# Editing a nanobody against an IS110-like transposase domain

The surface covered by the nanobody ran along a helix and across neighbouring loops, mixing nonpolar patches with hydrogen-bonding groups. It belonged to an Oscillospiraceae protein containing an IS110-like transposase N-terminal domain. All structures and binding effects here were computed, and experiments might show something different.

Target sequence: MNPLYVGIDISSSSNVVYFMKPDGTKHSCFPVSNSLDGARLLSNRIVSAITSESLTDLIIGLEATSVYGDSLVCFLREDGNLAPYNKKIHSIPTRLKSSWMLT

Starting nanobody: QVQLQESGGGLVQPGGSLRLSCAASGRISRYHPMSWFRQAPGKEREFVAVAGRYGGGGFYADSVQGRFTVSRDDAKNTVYLQMNSLKPEDTAVYYCAINMRTSSGRAERYWGQGTQVTVSA

Backbone model:
């Protein structure tokens, strides 16, 4: 398995997204709004990164502690834009997310 | 199966423009991402652009940001690359790519045959 790692730090005002390469190095970090437009931007940025890194596997971790995260999880699970990839979506503990998302 | 056919390459002077096209045929849908890569002599194939879904525009390698524009016509299953302000370092074979699943469910990337772009000083 050689995945793009996507970590999402969800808050009431905005979401911060971190991309990490399979070798553990940071790819990018950017905000997305807590909205359908933000979810669509995230989807497009995932496709951009997975394409440029020549990957086919996708591991998405979210902090599963808020209602704001539930909408995004539902979107990502059903998103046809991500259907060509072997994706897994996981809840992650805050402590592991911080370690995983270090610059 | 899917087949990709690139066209629109050629010889152009620095500062010039070209528009590449890539038509996809076969069992594809708007959900199959289409992208552009290029390979200069003696170098590895590198990402150039991918068309965004949801009307989000395109995403680009840093070296072409602001000069190249990618777009997609889903009705024709065709992706385009408008290349402006061309530089000698843009000289390469440009490849179209599409990501799909095989019948066994394995995710794979499929490539066209490529079209040559030459920017001569």

Numbering is sequential along each chain, rather than following an antibody scheme. Of the binder's three variable loops, CDR2 lay against the target's Asn44, Asp79 and Asn81, CDR1 near its Gly80 and Pro84, and CDR3 along its Ala83 to Asn86. The framework covered the target's Thr51 and Ser52. Each candidate was made from the baseline, the best design so far, and compared with it.

## Serine 35 to tyrosine, arginine 53 to tyrosine, alanine 107 to serine

Predicted binding worsened greatly with these edits, and the baseline stood. No reliable complex emerged to show why. The edit in CDR2 removed Arg53's salt bridge to the target's Asp79, while the one in CDR1 placed a bulky ring where Ser35 had only grazed the target's Thr51.

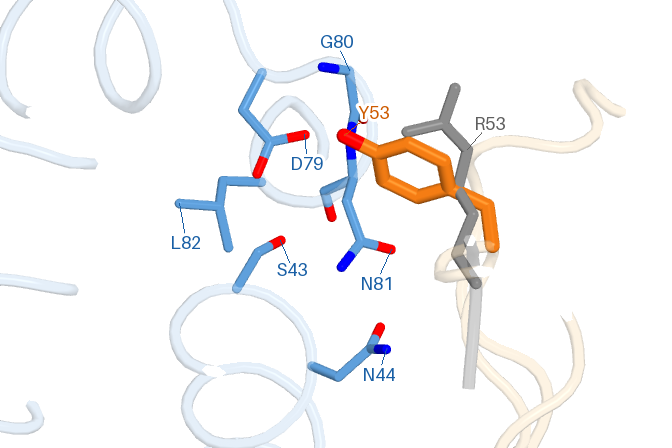
Arginine 53 to tyrosine, overlaid on the earlier pose near Asn44, Asp79 and Asn81, with the old side chain gray, the new one orange and target residues blue. Throughout, dashed lines are the polar contacts of just the one model drawn; a bond that most other predictions lack is treated as absent in the text.

## Arginine 53 to serine, alanine 107 to proline

When these edits were made, predicted binding rose sharply, and the candidate became the baseline. Ser53 gave up the salt bridge but kept a backbone hydrogen bond to the target's Asn44 and added a bond to its Asn81. In CDR3, Pro107 rested against the target's Thr56, Tyr85 and Asn86, where alanine had made little contact. Proline may have both filled space and stiffened the loop, although neither edit was tested alone.

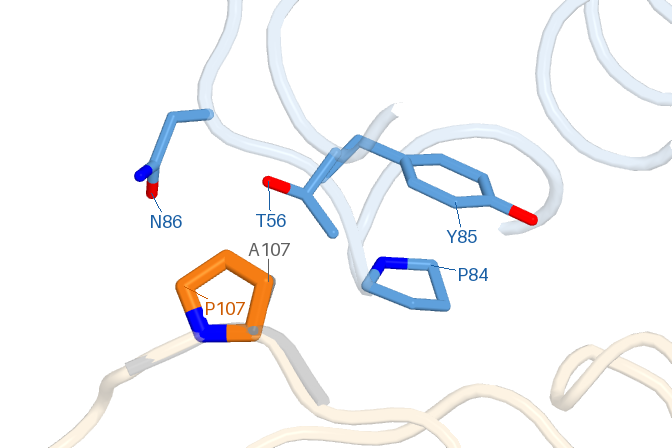
Alanine 107 to proline, beside the target's Thr56, Tyr85 and Asn86.

## Histidine 32 to arginine, asparagine 99 to methionine

Carrying these edits, the nanobody was predicted to bind about as well as the baseline, which was retained. Arg32 in CDR1 leaned on the target's Pro84, and Met99 in CDR3 reached its Thr56 and Pro84 as well as Tyr85. Losses elsewhere, including the binder's Tyr31 contact with the target's Gly80, may have offset these gains.

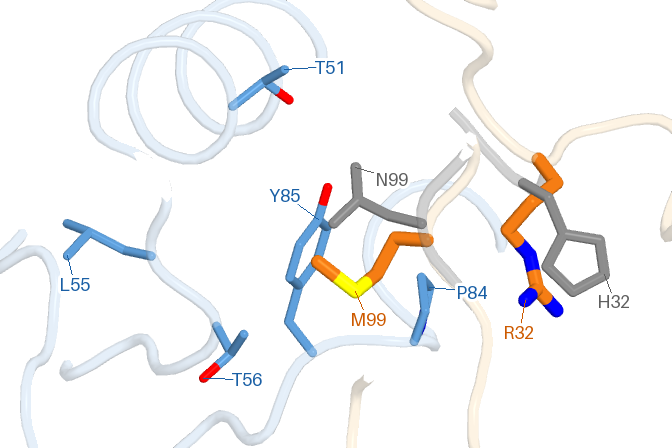
Asparagine 99 to methionine and histidine 32 to arginine, near the target's Thr56, Pro84 and Tyr85.

## Serine 35 to aspartate, tyrosine 54 to arginine, proline 107 to serine

The predicted effect was a large reduction in binding, so the edits were discarded. No dependable pose was found. The binder's Tyr54 had lain against the target's Arg40, Phe75 and Asn81 while hydrogen-bonding to Asp79. An arginine there might have been repelled by Arg40, but either companion edit could also have been responsible.

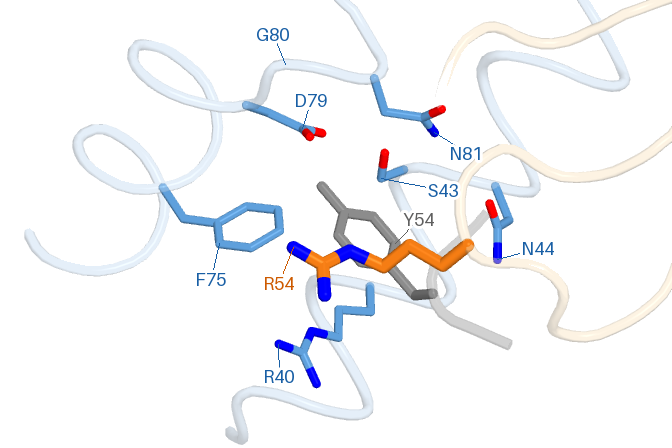
Tyrosine 54 to arginine, overlaid on the earlier pose near the target's Arg40, Phe75 and Asp79.

## Glycine 52 to phenylalanine, tyrosine 54 to asparagine, phenylalanine 59 to glycine

Put simply, these CDR2 edits left the modelled grip much as before, and the baseline stayed. Phe52 covered the target's Asn44 and Val47, a patch glycine had left largely open. Asn54 traded tyrosine's broad contacts for a hydrogen bond to the target's Asn44, still touching Asn81, while Gly59 made almost no contact. The new ring may have compensated for those removed.

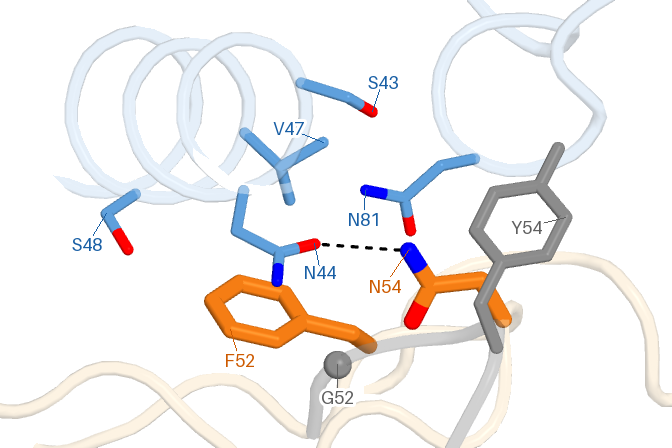
Tyrosine 54 to asparagine and glycine 52 to phenylalanine, with the old binder laid onto the new pose near the target's Asn44, Val47 and Asn81.

## Proline 107 to alanine, arginine 109 to isoleucine

With these CDR3 edits, the nanobody was expected to bind about as readily as before, and neither was kept. Ala107 still met the target's Thr56 and Tyr85. Ile109 replaced hydrogen bonds to the target's Thr51 and Ser54 with nonpolar contact against Ser54 and Thr56, suggesting that those bonds were replaceable.

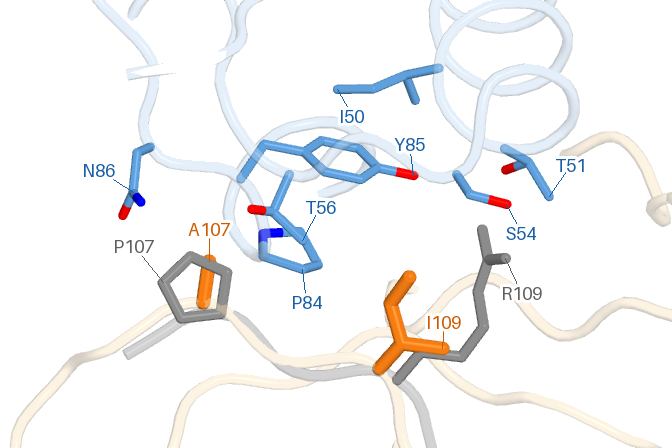
Proline 107 to alanine and arginine 109 to isoleucine, near the target's Ser54, Thr56 and Tyr85.

## Tyrosine 31 to tryptophan, arginine 101 to tyrosine

Computed binding deteriorated severely, and the pair was dropped. The candidate had no trustworthy pose. In CDR3, Arg101 had hydrogen-bonded to the target's Asn86 and the backbone of Ala83 and Tyr85, a network that tyrosine's single hydroxyl could hardly reproduce. Trp31 may also have crowded the target's Gly80.

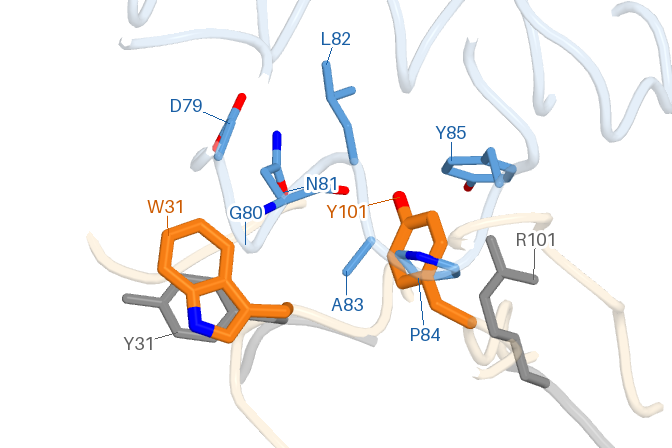
Arginine 101 to tyrosine and tyrosine 31 to tryptophan, overlaid on the earlier pose along the target's Asp79 to Tyr85.

## Asparagine 99 to serine, proline 107 to isoleucine

Making these edits sent predicted binding far down, and the baseline was unchanged. Both original residues had touched the target's Tyr85. Shortening one and branching the other may have disturbed CDR3's fit, but no convincing complex was available to confirm this.

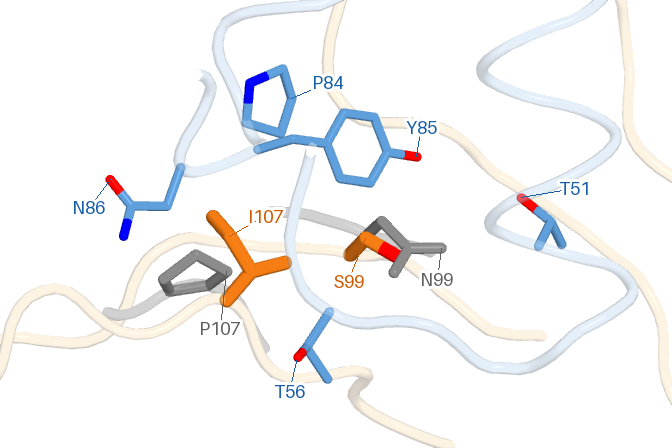
Proline 107 to isoleucine and asparagine 99 to serine, near the target's Thr56 and Tyr85.

## Proline 33 to valine, arginine 101 to leucine

With this pair, the nanobody was probably a weaker binder than the baseline, by prediction, and was set aside. Val33 in CDR1 preserved proline's contacts with the target's Val47 and Tyr85. Leu101 still touched the target's Pro84 but lost all of arginine's hydrogen bonds, making it the likelier cause.

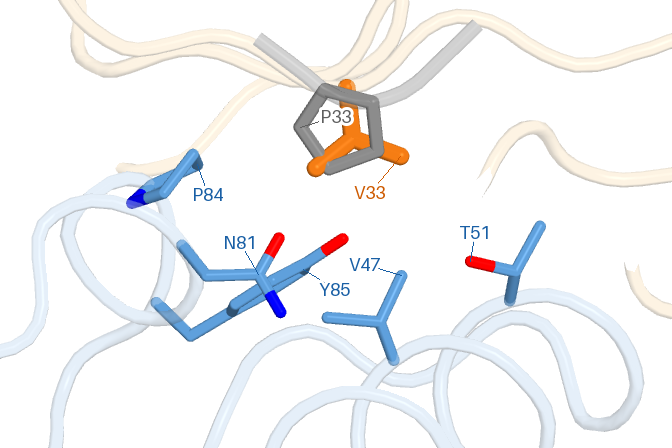
Proline 33 to valine, beside the target's Val47 and Tyr85.

## Phenylalanine 59 to glutamate, proline 107 to phenylalanine

Judged against the baseline, the modelled effect was a steep decline, and both edits were rejected. Glu59 formed a salt bridge with the target's Arg45 but lost contact with Asn44. Phe107 no longer met the target's Asn86, and the binder's Asn99 and Arg101 also lost contacts, suggesting that the ring had displaced CDR3.

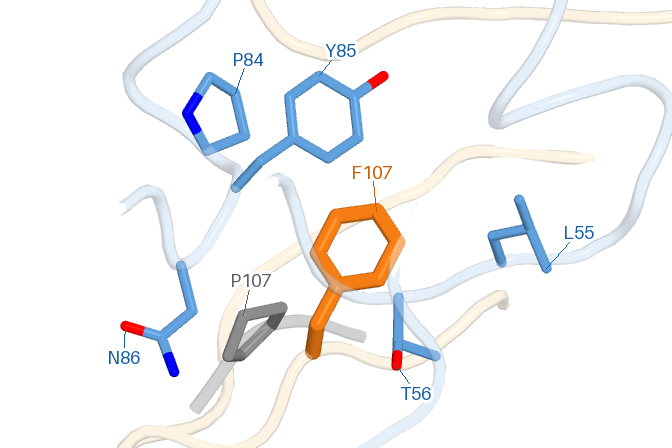
Proline 107 to phenylalanine, near the target's Thr56, Tyr85 and Asn86.

## Asparagine 99 to glutamate, proline 107 to lysine

In short, the nanobody was predicted to hold the target far less tightly, so the baseline remained. No credible pose resulted. Both edits put charges beside the target's Tyr85, where shedding water may have been costly.

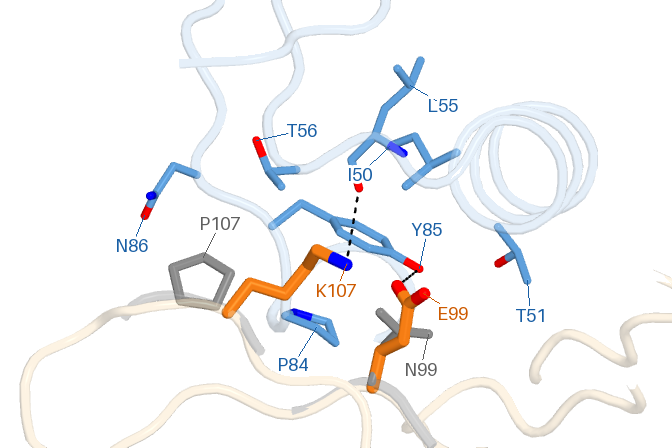
Proline 107 to lysine and asparagine 99 to glutamate, near the target's Thr56, Pro84 and Tyr85.

## Serine 53 to proline, phenylalanine 59 to tyrosine

So edited, the nanobody bound much less readily in the model and was not carried forward. Tyr59 kept phenylalanine's contacts with the target's Asn44, Arg45 and Ser48. Pro53 touched the target's Asn44, Val47 and Asn81 but lost serine's hydrogen bonds. Because proline has neither a backbone NH nor a hydroxyl, it was the more plausible culprit.

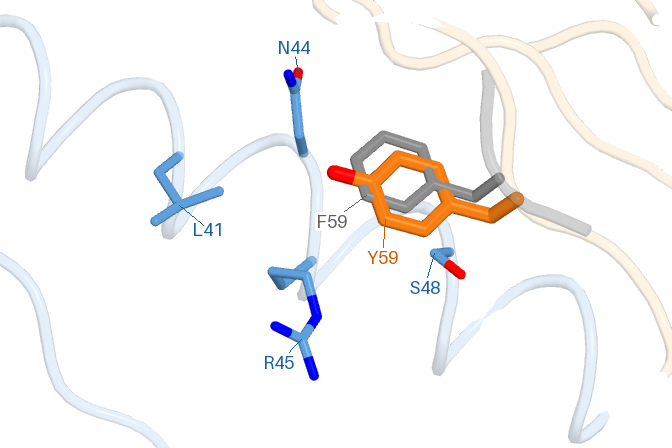
Phenylalanine 59 to tyrosine, beside the target's Asn44, Arg45 and Ser48.

## Serine 35 to tyrosine, serine 53 to lysine, arginine 109 to asparagine

Predicted binding worsened markedly, and the edits were abandoned. Without a reliable pose, the cause stayed uncertain. Lys53 and Asn109 both replaced hydrogen-bonding residues, while Tyr35 again added bulk near the target's Thr51.

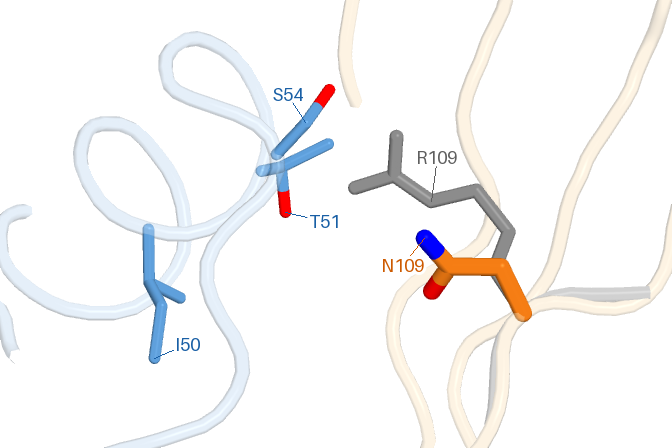
Arginine 109 to asparagine, overlaid on the earlier pose near the target's Thr51 and Ser54.

## Serine 35 to phenylalanine, glycine 56 to lysine, proline 107 to glycine

Once these edits were made, expected binding fell heavily, leaving the baseline in place. The complex could not be modelled with assurance. Phe35 added bulk, Lys56 removed a flexible CDR2 glycine near the target's Asn44, and Gly107 gave up the ring that had met the target's Tyr85.

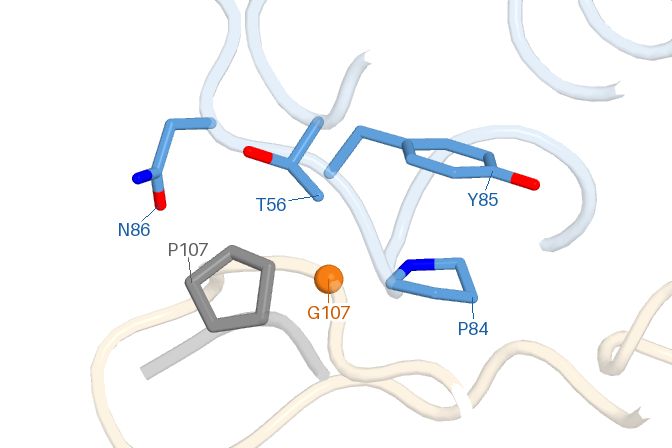
Proline 107 to glycine, overlaid on the earlier pose near the target's Thr56, Tyr85 and Asn86.

## Tyrosine 31 to phenylalanine, serine 35 to threonine

Carrying these edits, the candidate was predicted to be a far weaker binder and was discarded. Phe31 still met the target's Gly80 and Asn81, and Thr35 still only brushed its Thr51. The contacts did not explain the loss.

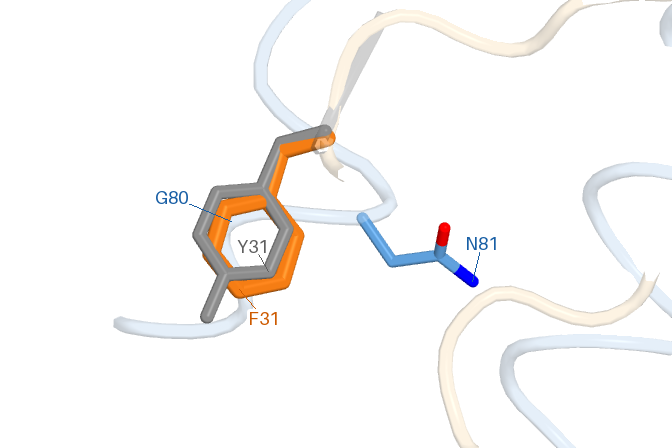
Tyrosine 31 to phenylalanine, beside the target's Gly80 and Asn81.

## Tyrosine 31 to asparagine, asparagine 99 to methionine

The predicted effect on binding was an improvement, and this candidate became the baseline. Asn31 kept contact with the target's Gly80 but not Asn81. Met99 again spread across the target's Thr56, Pro84 and Tyr85, and the binder's Pro33 and Pro107 also reached Pro84, although Arg109 lost its earlier hydrogen bonds. Flexible, nonpolar methionine seemed to suit this patch, but its neutral result alongside Arg32 suggested that the accompanying edit mattered.

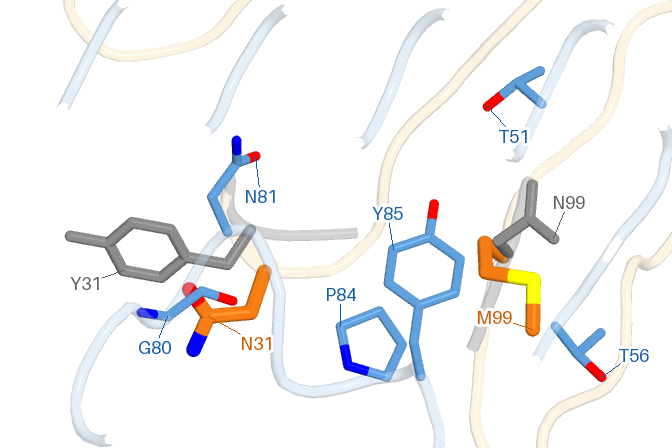
Asparagine 99 to methionine and tyrosine 31 to asparagine, near the target's Thr56, Gly80, Pro84 and Tyr85.

## Isoleucine 28 to threonine, proline 33 to valine, glycine 52 to leucine

Put simply, these edits tightened predicted binding, and all were carried forward. Leu52 covered the target's Asn44 and Val47, as phenylalanine had. Val33 retained only the target's Val47, the binder's Phe59 lost some contacts, and position 28 in CDR1 made no lasting contact before or after. Filling the space beside Val47 was a plausible explanation, though it was not isolated.

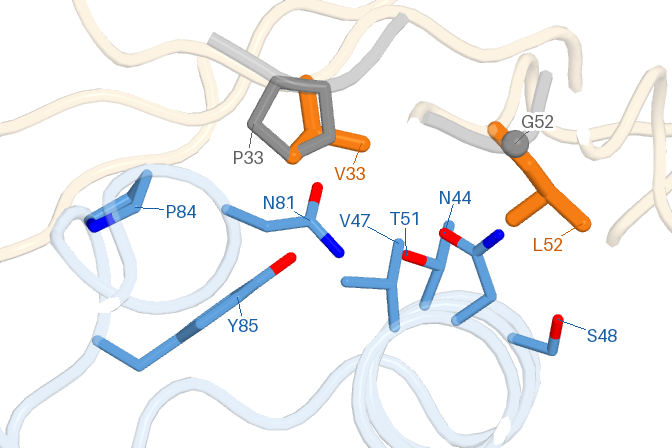
Proline 33 to valine and glycine 52 to leucine, near the target's Asn44, Val47 and Pro84.

## Serine 53 to aspartate, arginine 109 to serine

With these edits, the nanobody was predicted to bind much as before, and the baseline was kept. Asp53 preserved the backbone hydrogen bond to the target's Asn44 but lost the bond to Asn81. Ser109 gave up arginine's contacts with the target's Ser54 and Leu55, again suggesting that this arginine contributed little.

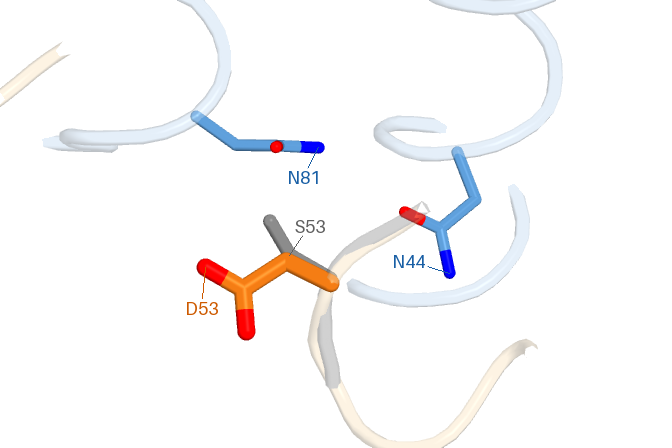
Serine 53 to aspartate, beside the target's Asn44 and Asn81.

## The resulting design

The best design carried Thr28, Asn31, Val33, Leu52, Ser53, Met99 and Pro107. Its interface was modelled with confidence, and it was predicted to bind far better than the starting nanobody.

Final nanobody: QVQLQESGGGLVQPGGSLRLSCAASGRTSRNHVMSWFRQAPGKEREFVAVALSYGGGGFYADSVQGRFTVSRDDAKNTVYLQMNSLKPEDTAVYYCAIMMRTSSGRPERYWGQGTQVTVSA

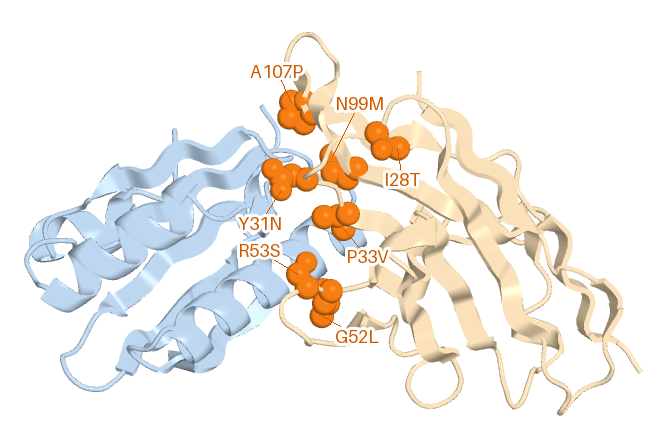
The final complex, with the target pale blue, the binder pale orange and side chains that differ from the start as orange spheres.

## What the predictions favored

Because edits always came in groups, these preferences were inferences. Around the target's Thr56 and Pro84 to Asn86, the predictions favored methionine at binder position 99, a compact proline or alanine at 107, and Arg101 for its hydrogen bonds. Along the target's helix, they favored a nonpolar side chain at binder position 52 against Val47, and a small polar residue at 53 that preserved the backbone bond to Asn44.

The binder's Phe37 and Phe47 covered the target's Thr51 but were never varied. Its Tyr54 and Phe59 appeared replaceable when position 52 was filled, and position 109 tolerated isoleucine or serine. Near the target's Gly80, Asn31 fared better than the other aromatic residues tried in place of tyrosine.

The predictions argued against replacing the binder's Ser35 or Arg101, placing proline at 53, or putting bulky, charged or very flexible residues at 107. A new salt bridge did not make up for a poorer fit elsewhere.